# Fitting a nanobody to a bacterial DUF2237 protein

An arginine stands on a helix of this bacterial DUF2237 domain-containing protein, a positive charge close to two negative glutamates. That helix and the nearby loops form the site for our nanobody. Every structure and outcome below is a model's prediction, untested in the lab.

Target sequence: MEMDESINVFGEALVGCGGDPVTGFFRDNKCNTSPQDVGSHTICIEASQQFLEFSRFKGNDLSTPRPEFNFDGIKPGDTWCLCAERWLEAYQGDRAPRVHLRKTHIKALEVVPIEILKKYALDLS

Starting nanobody: QLQLVESGGGLVQAGGSMRLSCAASRNIINYDMGWHRQAPGKQRELVAKIVGTIITYADSVKGRFTISRDNTKNTVYLQMNSLKVEDTAVYYCAALPGYGPQVYWGQGTQVTVSS

Folding the sequences together gives this model.
Amino acid sequence: MEMDESINVFGEALVGCGGDPVTGFFRDNKCNTSPQDVGSHTICIEASQQFLEFSRFKGNDLSTPRPEFNFDGIKPGDTWCLCAERWLEAYQGDRAPRVHLRKTHIKALEVVPIEILKKYALDLS
Amino acid sequence: QLQLVESGGGLVQAGGSMRLSCAASRNIINYDMGWHRQAPGKQRELVAKIVGTIITYADSVKGRFTISRDNTKNTVYLQMNSLKVEDTAVYYCAALPGYGPQVYWGQGTQVTVSS
């Protein structure tokens, strides 16, 4: 399984996306990806209650613990490497969570234009 | 444990059509679903996926392939039209819950396109 180069949307080294809960397709607490990452888990979000409720309604339940997968569930305020298409779906439903651009993999831009992500950025200053 | 079984592969003439099916052992409503393929000597590559309301196709298959899902039958389909020799590969069904990290793969079904 070959990991794509670990770079963020600015072409810089990808910064880690939290660690509680453990996140990332490789469970390395970075939004790294590979061609085998069906979900494109490339966008580092800060979860909101609105997003988590929307996500559950849309069939992407991130709130229910799944101990068999070492997944404790996501709470508001947690950081998580979210599937880029699920972020786009939430954006289209006006429920997208805020994002950390430096912690978001450049491959996310294949799904969501940088100009849209910037509107939700927590780390533009 | 989610199990996936592909079917519908075989030999087909270039320009022909084929429909692949992927039967899941349980309800797939909360799974992101996709088709990948692997030609000899190449890496497995995305063909098509359904993630929520978003459908994505590889550029090489746009306009020729259609992915669909029937949640009442726990089945995902890949309709392949205008097949080309370069579409020859083993086709794999994939499923991934949003909380990951486990990607569930089927055993694959061979598609061979002859000229």

Numbering runs sequentially along each chain, without an antibody scheme. Initially, the binder's CDR1 loop meets that arginine, Arg86, while CDR2 faces target Glu85 and Glu89, and CDR3 reaches target Phe69 and Phe71. Each round mutates the best binder so far, called the reference.

## Round 1: Pro97 to Leu, Tyr99 to Phe

Predicted affinity rises sharply, making this the reference. Leu97 packs against target Phe69, where proline had no steady contact. Phe99 keeps tyrosine's contacts with target Arg27, Arg66, Phe69 and Phe71. Both mutations plausibly suit this partly aromatic patch, though their contributions cannot be separated.

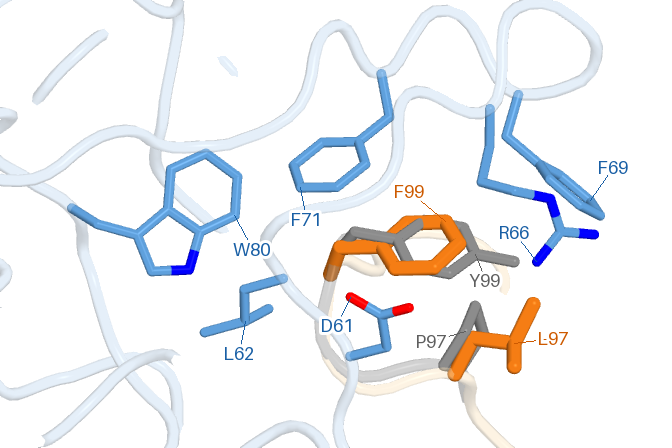
Tyr99 to Phe and Pro97 to Leu, with old side chains gray, new ones orange and target residues, including Phe69 and Phe71, blue. Here and below, any dashes link polar atoms that lie close in one sampled model; a bond that most other predictions lack is treated as absent in the text.

## Round 2: Lys49 to Tyr, Gly98 to His, Phe99 to Trp

This variant comes out far behind in the prediction. Tyr49 rests against target Val38 but loses lysine's hydrogen bond to that backbone and its salt bridge to target Glu85. New hydrogen bonds from His98 to target Gly59 and Arg86 apparently cannot compensate.

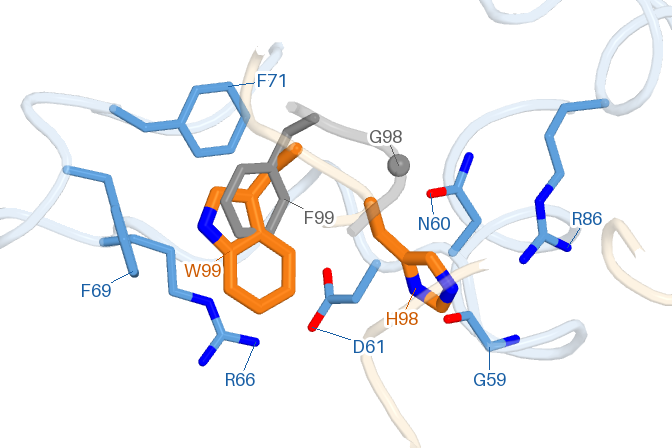
Phe99 to Trp and Gly98 to His, with target Gly59, Phe69 and Arg86.

## Round 3: Gly52 to Pro, Leu96 to Tyr, Tyr104 to Arg

The trio underperforms badly in silico. Pro52 gains packing against target Arg86, but neighboring binder Thr53 loses its backbone hydrogen bond to target Glu89, perhaps because proline constrains the loop. Tyr96 keeps only target Val38, losing His41, and Arg104 finds no steady partner.

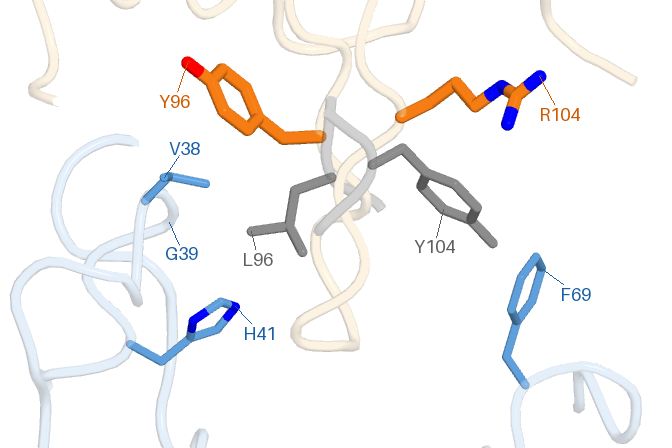
Leu96 to Tyr and Tyr104 to Arg, with target Val38, His41 and Phe69.

## Round 4: Lys49 to Tyr, Ile54 to Leu, Gly100 to Lys

Predicted affinity falls steeply. The binder cannot be placed reliably, so its new contacts are unknown. Losing the Lys49 salt bridge is one possible cause.

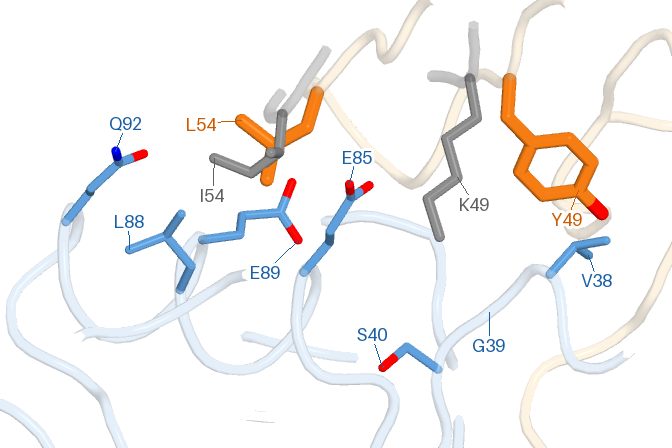
Ile54 to Leu and Lys49 to Tyr, with target Val38, Glu85 and Leu88.

## Round 5: Asn30 to Ser, Lys49 to Gly, Leu97 to Tyr

These mutations are computed to be strongly unfavorable. Ser30 and Tyr97 keep their predecessors' contacts, whereas Gly49 loses both bonds to target Val38 and Glu85. The missing lysine is the likeliest explanation.

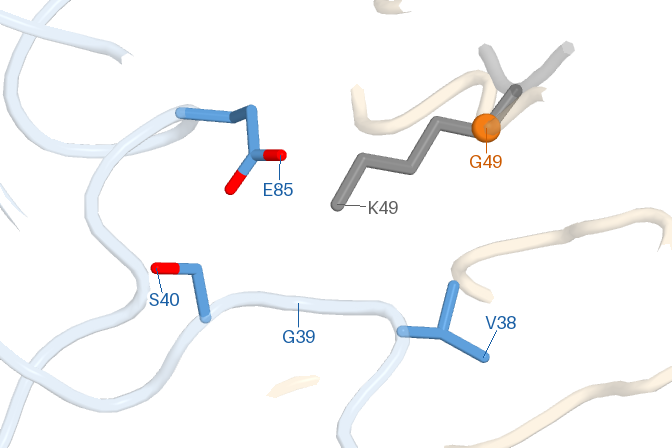
Lys49 to Gly, with target Val38 and Glu85.

## Round 6: Thr53 to Val, Ile54 to Thr

The pair lands far behind in the prediction. Valine lacks threonine's hydroxyl, and position 53 loses both hydrogen bonds to target Glu89. The smaller Thr54 still reaches target Glu85 but no longer Leu88 or Glu89.

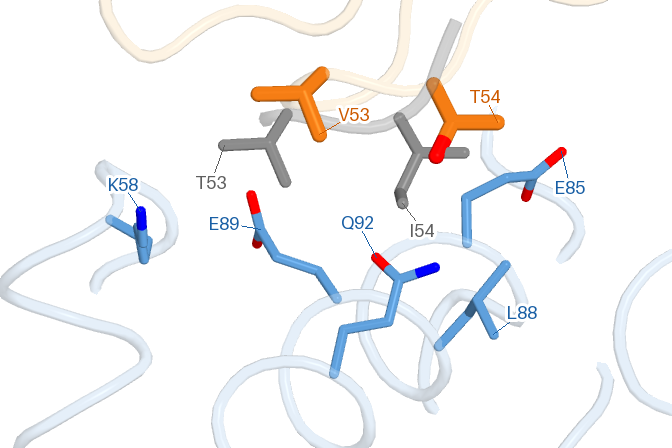
Ile54 to Thr and Thr53 to Val, with target Glu85, Leu88 and Glu89.

## Round 7: Val51 to Gln, Gly52 to His, Phe99 to Ile

A large drop in predicted affinity follows. Ile99 retains phenylalanine's partners, which points toward CDR2 as the cause. There, His52 meets target Lys58, Gln51 only grazes the helix that valine packed against, and binder Thr53 loses its bonds to target Glu89.

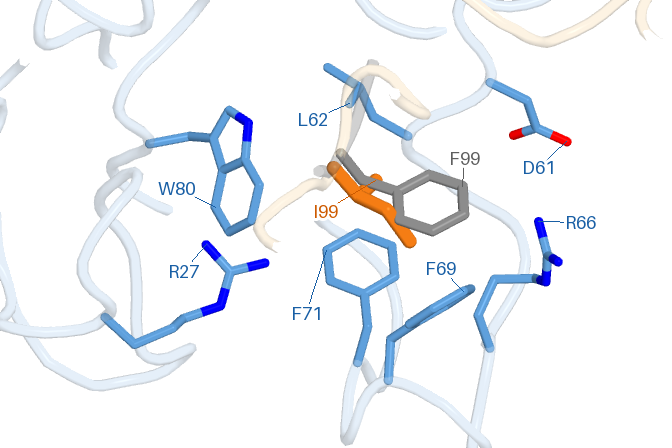
Phe99 to Ile, with target Phe69, Phe71 and Trp80.

## Round 8: Asp32 to Thr, Gly98 to Asp, Gly100 to Thr

This design outperforms the reference in silico and replaces it. The salt bridge to target Arg86 passes from binder Asp32 to Asp98, which also packs against target Cys83. Thr100 trades a backbone hydrogen bond to target Arg27 for contact with Phe69. Side chains may be filling space the glycines left empty.

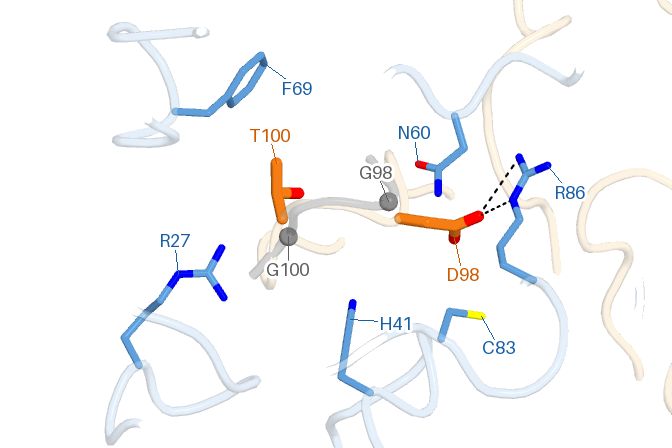
Gly98 to Asp and Gly100 to Thr, with target Phe69, Cys83 and Arg86.

## Round 9: Pro101 to Ser, Tyr104 to Ile

Predicted affinity holds about level, and the reference stays. Serine touches target Phe25 as proline did, and Tyr104 had only a glancing contact with target Phe69 to lose.

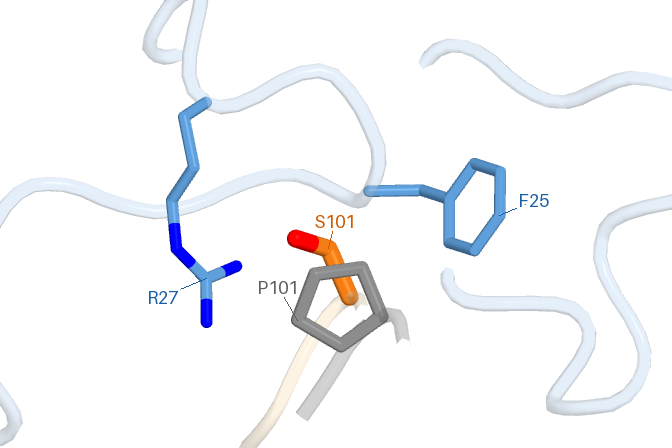
Pro101 to Ser, with target Phe25 and Arg27.

## Round 10: Val51 to Tyr, Phe99 to Tyr, Val103 to Met

The combination is computed to be highly unfavorable, with no dependable binding geometry. The starting design accommodates Tyr99, so suspicion falls on the bulkier replacements for Val51, against the target helix, and Val103, against target Val38.

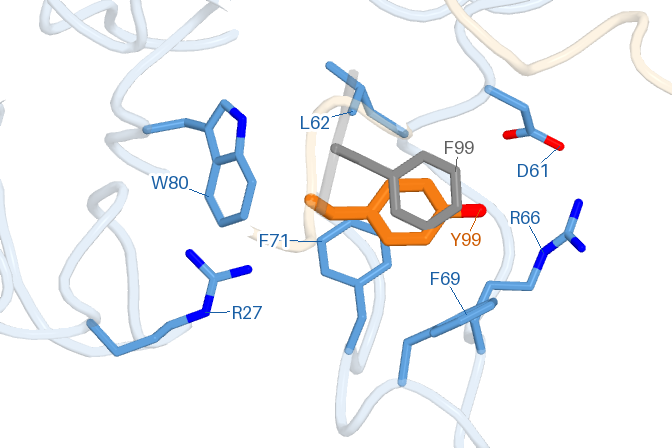
Phe99 to Tyr, with target Arg66, Phe69 and Phe71.

## Round 11: Thr32 to Asp, Val51 to Asp, Leu96 to Tyr

This set comes out ahead in the prediction and becomes the reference. Asp32 restores its salt bridge to target Arg86, and Tyr96 covers target Gly39 as well as Val38. Asp51 sits near the like-charged target Glu85, so its contacts do not explain the gain.

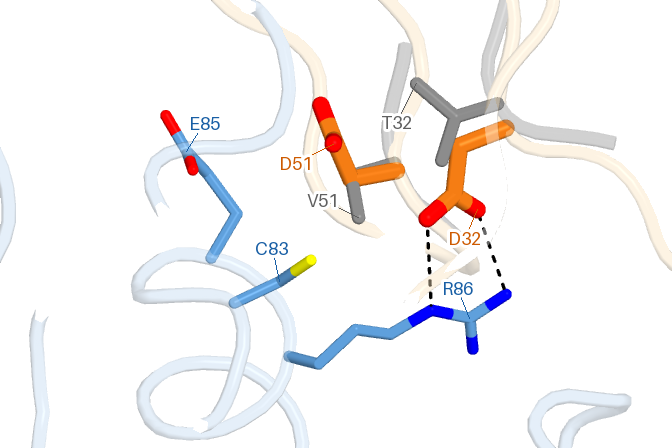
Val51 to Asp and Thr32 to Asp, with target Glu85 and Arg86.

## Round 12: Asp51 to Val, Tyr96 to Leu, Pro101 to Ala

Predicted affinity falls a long way. Val51 removes the like-charge pairing, but Leu96 loses target Gly39 and Ala101 only brushes target Phe25. Binder Leu97 and Asp98 also lose hydrogen bonds to target His41 and Trp80, respectively, suggesting that CDR3 sits less well.

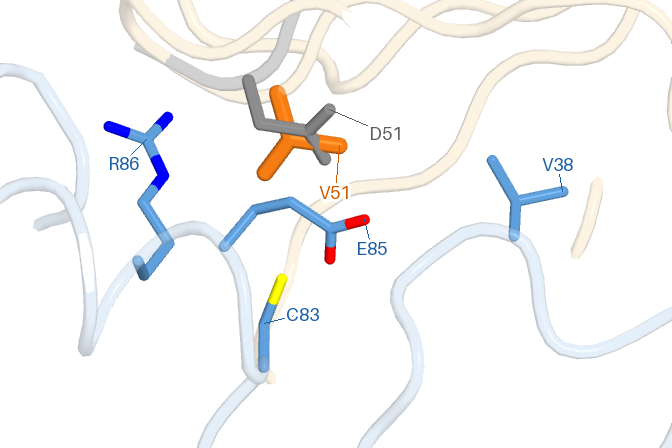
Asp51 to Val, with target Glu85 and Arg86.

## Round 13: Lys49 to Val, Gly52 to Glu, Phe99 to Trp

In silico, this variant underperforms by a wide margin and yields no trustworthy complex. Removing a positive charge and adding a negative one near the target's glutamates may contribute.

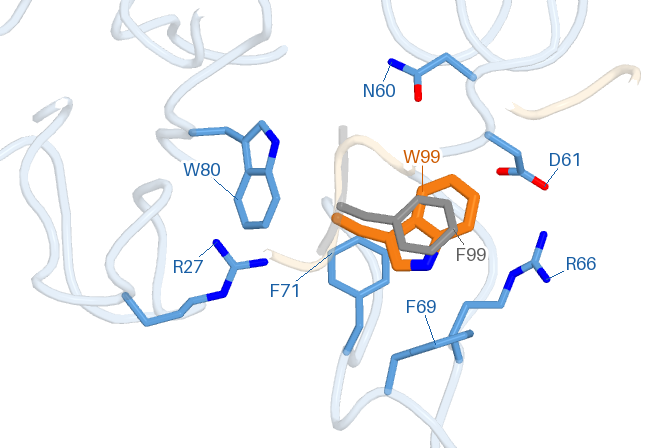
Phe99 to Trp, with target Phe69, Phe71 and Trp80.

## Round 14: Lys49 to Asn, Asp98 to Gly

The prediction puts this pair far behind and leaves its placement uncertain. Besides the lysine, it removes an aspartate that hydrogen-bonds to target Asn60, Trp80 and the Cys83 backbone. Either loss could matter.

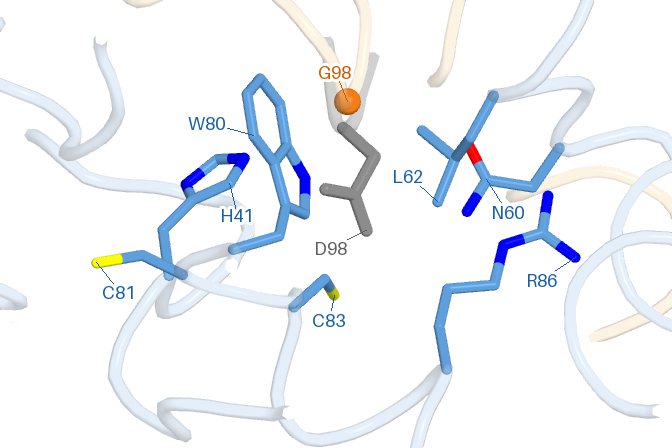
Asp98 to Gly, with target Asn60, Trp80 and Cys83.

## Round 15: Tyr96 to Arg, Leu97 to Ser, Pro101 to Ala

The computed effect is very unfavorable, and the modelled complex is too uncertain to read. In the reference, these positions meet target Val38, Gly39, His41 and Phe25, a surface that may suit charged or smaller replacements poorly.

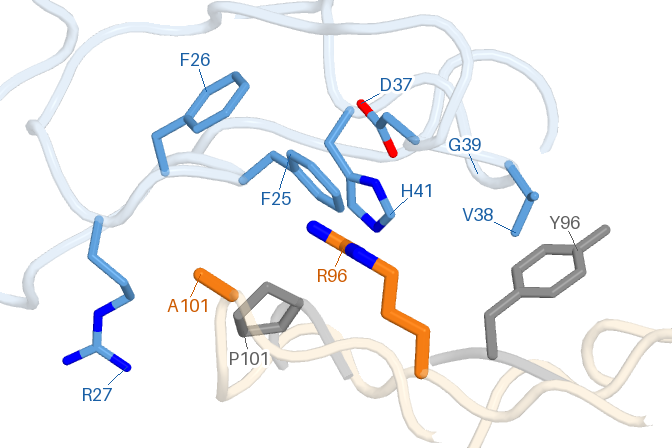
Tyr96 to Arg and Pro101 to Ala, with target Phe25, Val38 and Gly39.

## Round 16: Asp51 to Trp, Thr56 to Arg

Predicted affinity drops heavily, even though Arg56 gains a salt bridge to target Glu85. Trp51 lies against the target helix, while binder Lys49, Ile54 and Tyr96 each lose a packing contact. The added bulk may displace them.

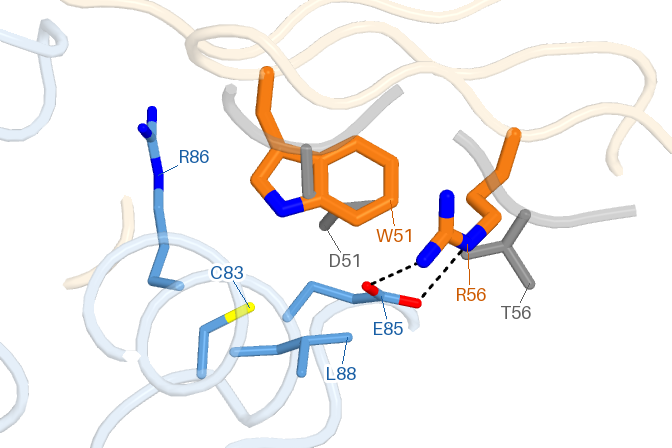
Asp51 to Trp and Thr56 to Arg, with target Glu85, Arg86 and Leu88.

## What this target wants

The best design comes from round 11 and finishes far ahead of the start in the prediction. It carries Val51 to Asp, Leu96 to Tyr, Pro97 to Leu, Gly98 to Asp, Tyr99 to Phe and Gly100 to Thr.

Final nanobody: QLQLVESGGGLVQAGGSMRLSCAASRNIINYDMGWHRQAPGKQRELVAKIDGTIITYADSVKGRFTISRDNTKNTVYLQMNSLKVEDTAVYYCAAYLDFTPQVYWGQGTQVTVSS

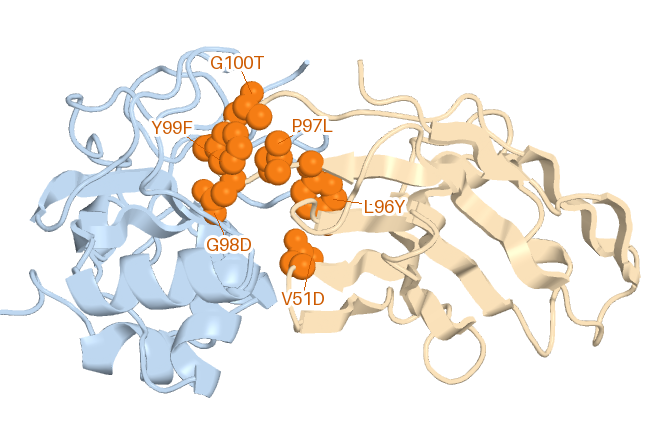
The final complex, with the target pale blue, the binder pale orange and side chains that differ from the start as orange spheres.

Because mutations always arrive in groups, single-position preferences are inferences. Along the helix, the predictions favor complementary partners: binder Lys49 for target Glu85, Asp32 for target Arg86, hydrogen-bonding Thr53 for target Glu89 and hydrophobic Ile54 for target Leu88.

In the binder's CDR3, they favor Tyr96 and Leu97, followed by a hydrogen-bonding Asp98 and a nonpolar Phe99 ring against target Leu62, Phe69 and Phe71. Binder position 104 appears to contribute little.

They disfavor designs that replace binder Lys49 or Gly52, put a large side chain at 51, or give up Thr53's hydrogen bonds. Even a new salt bridge can accompany lower predicted affinity when the surrounding packing suffers.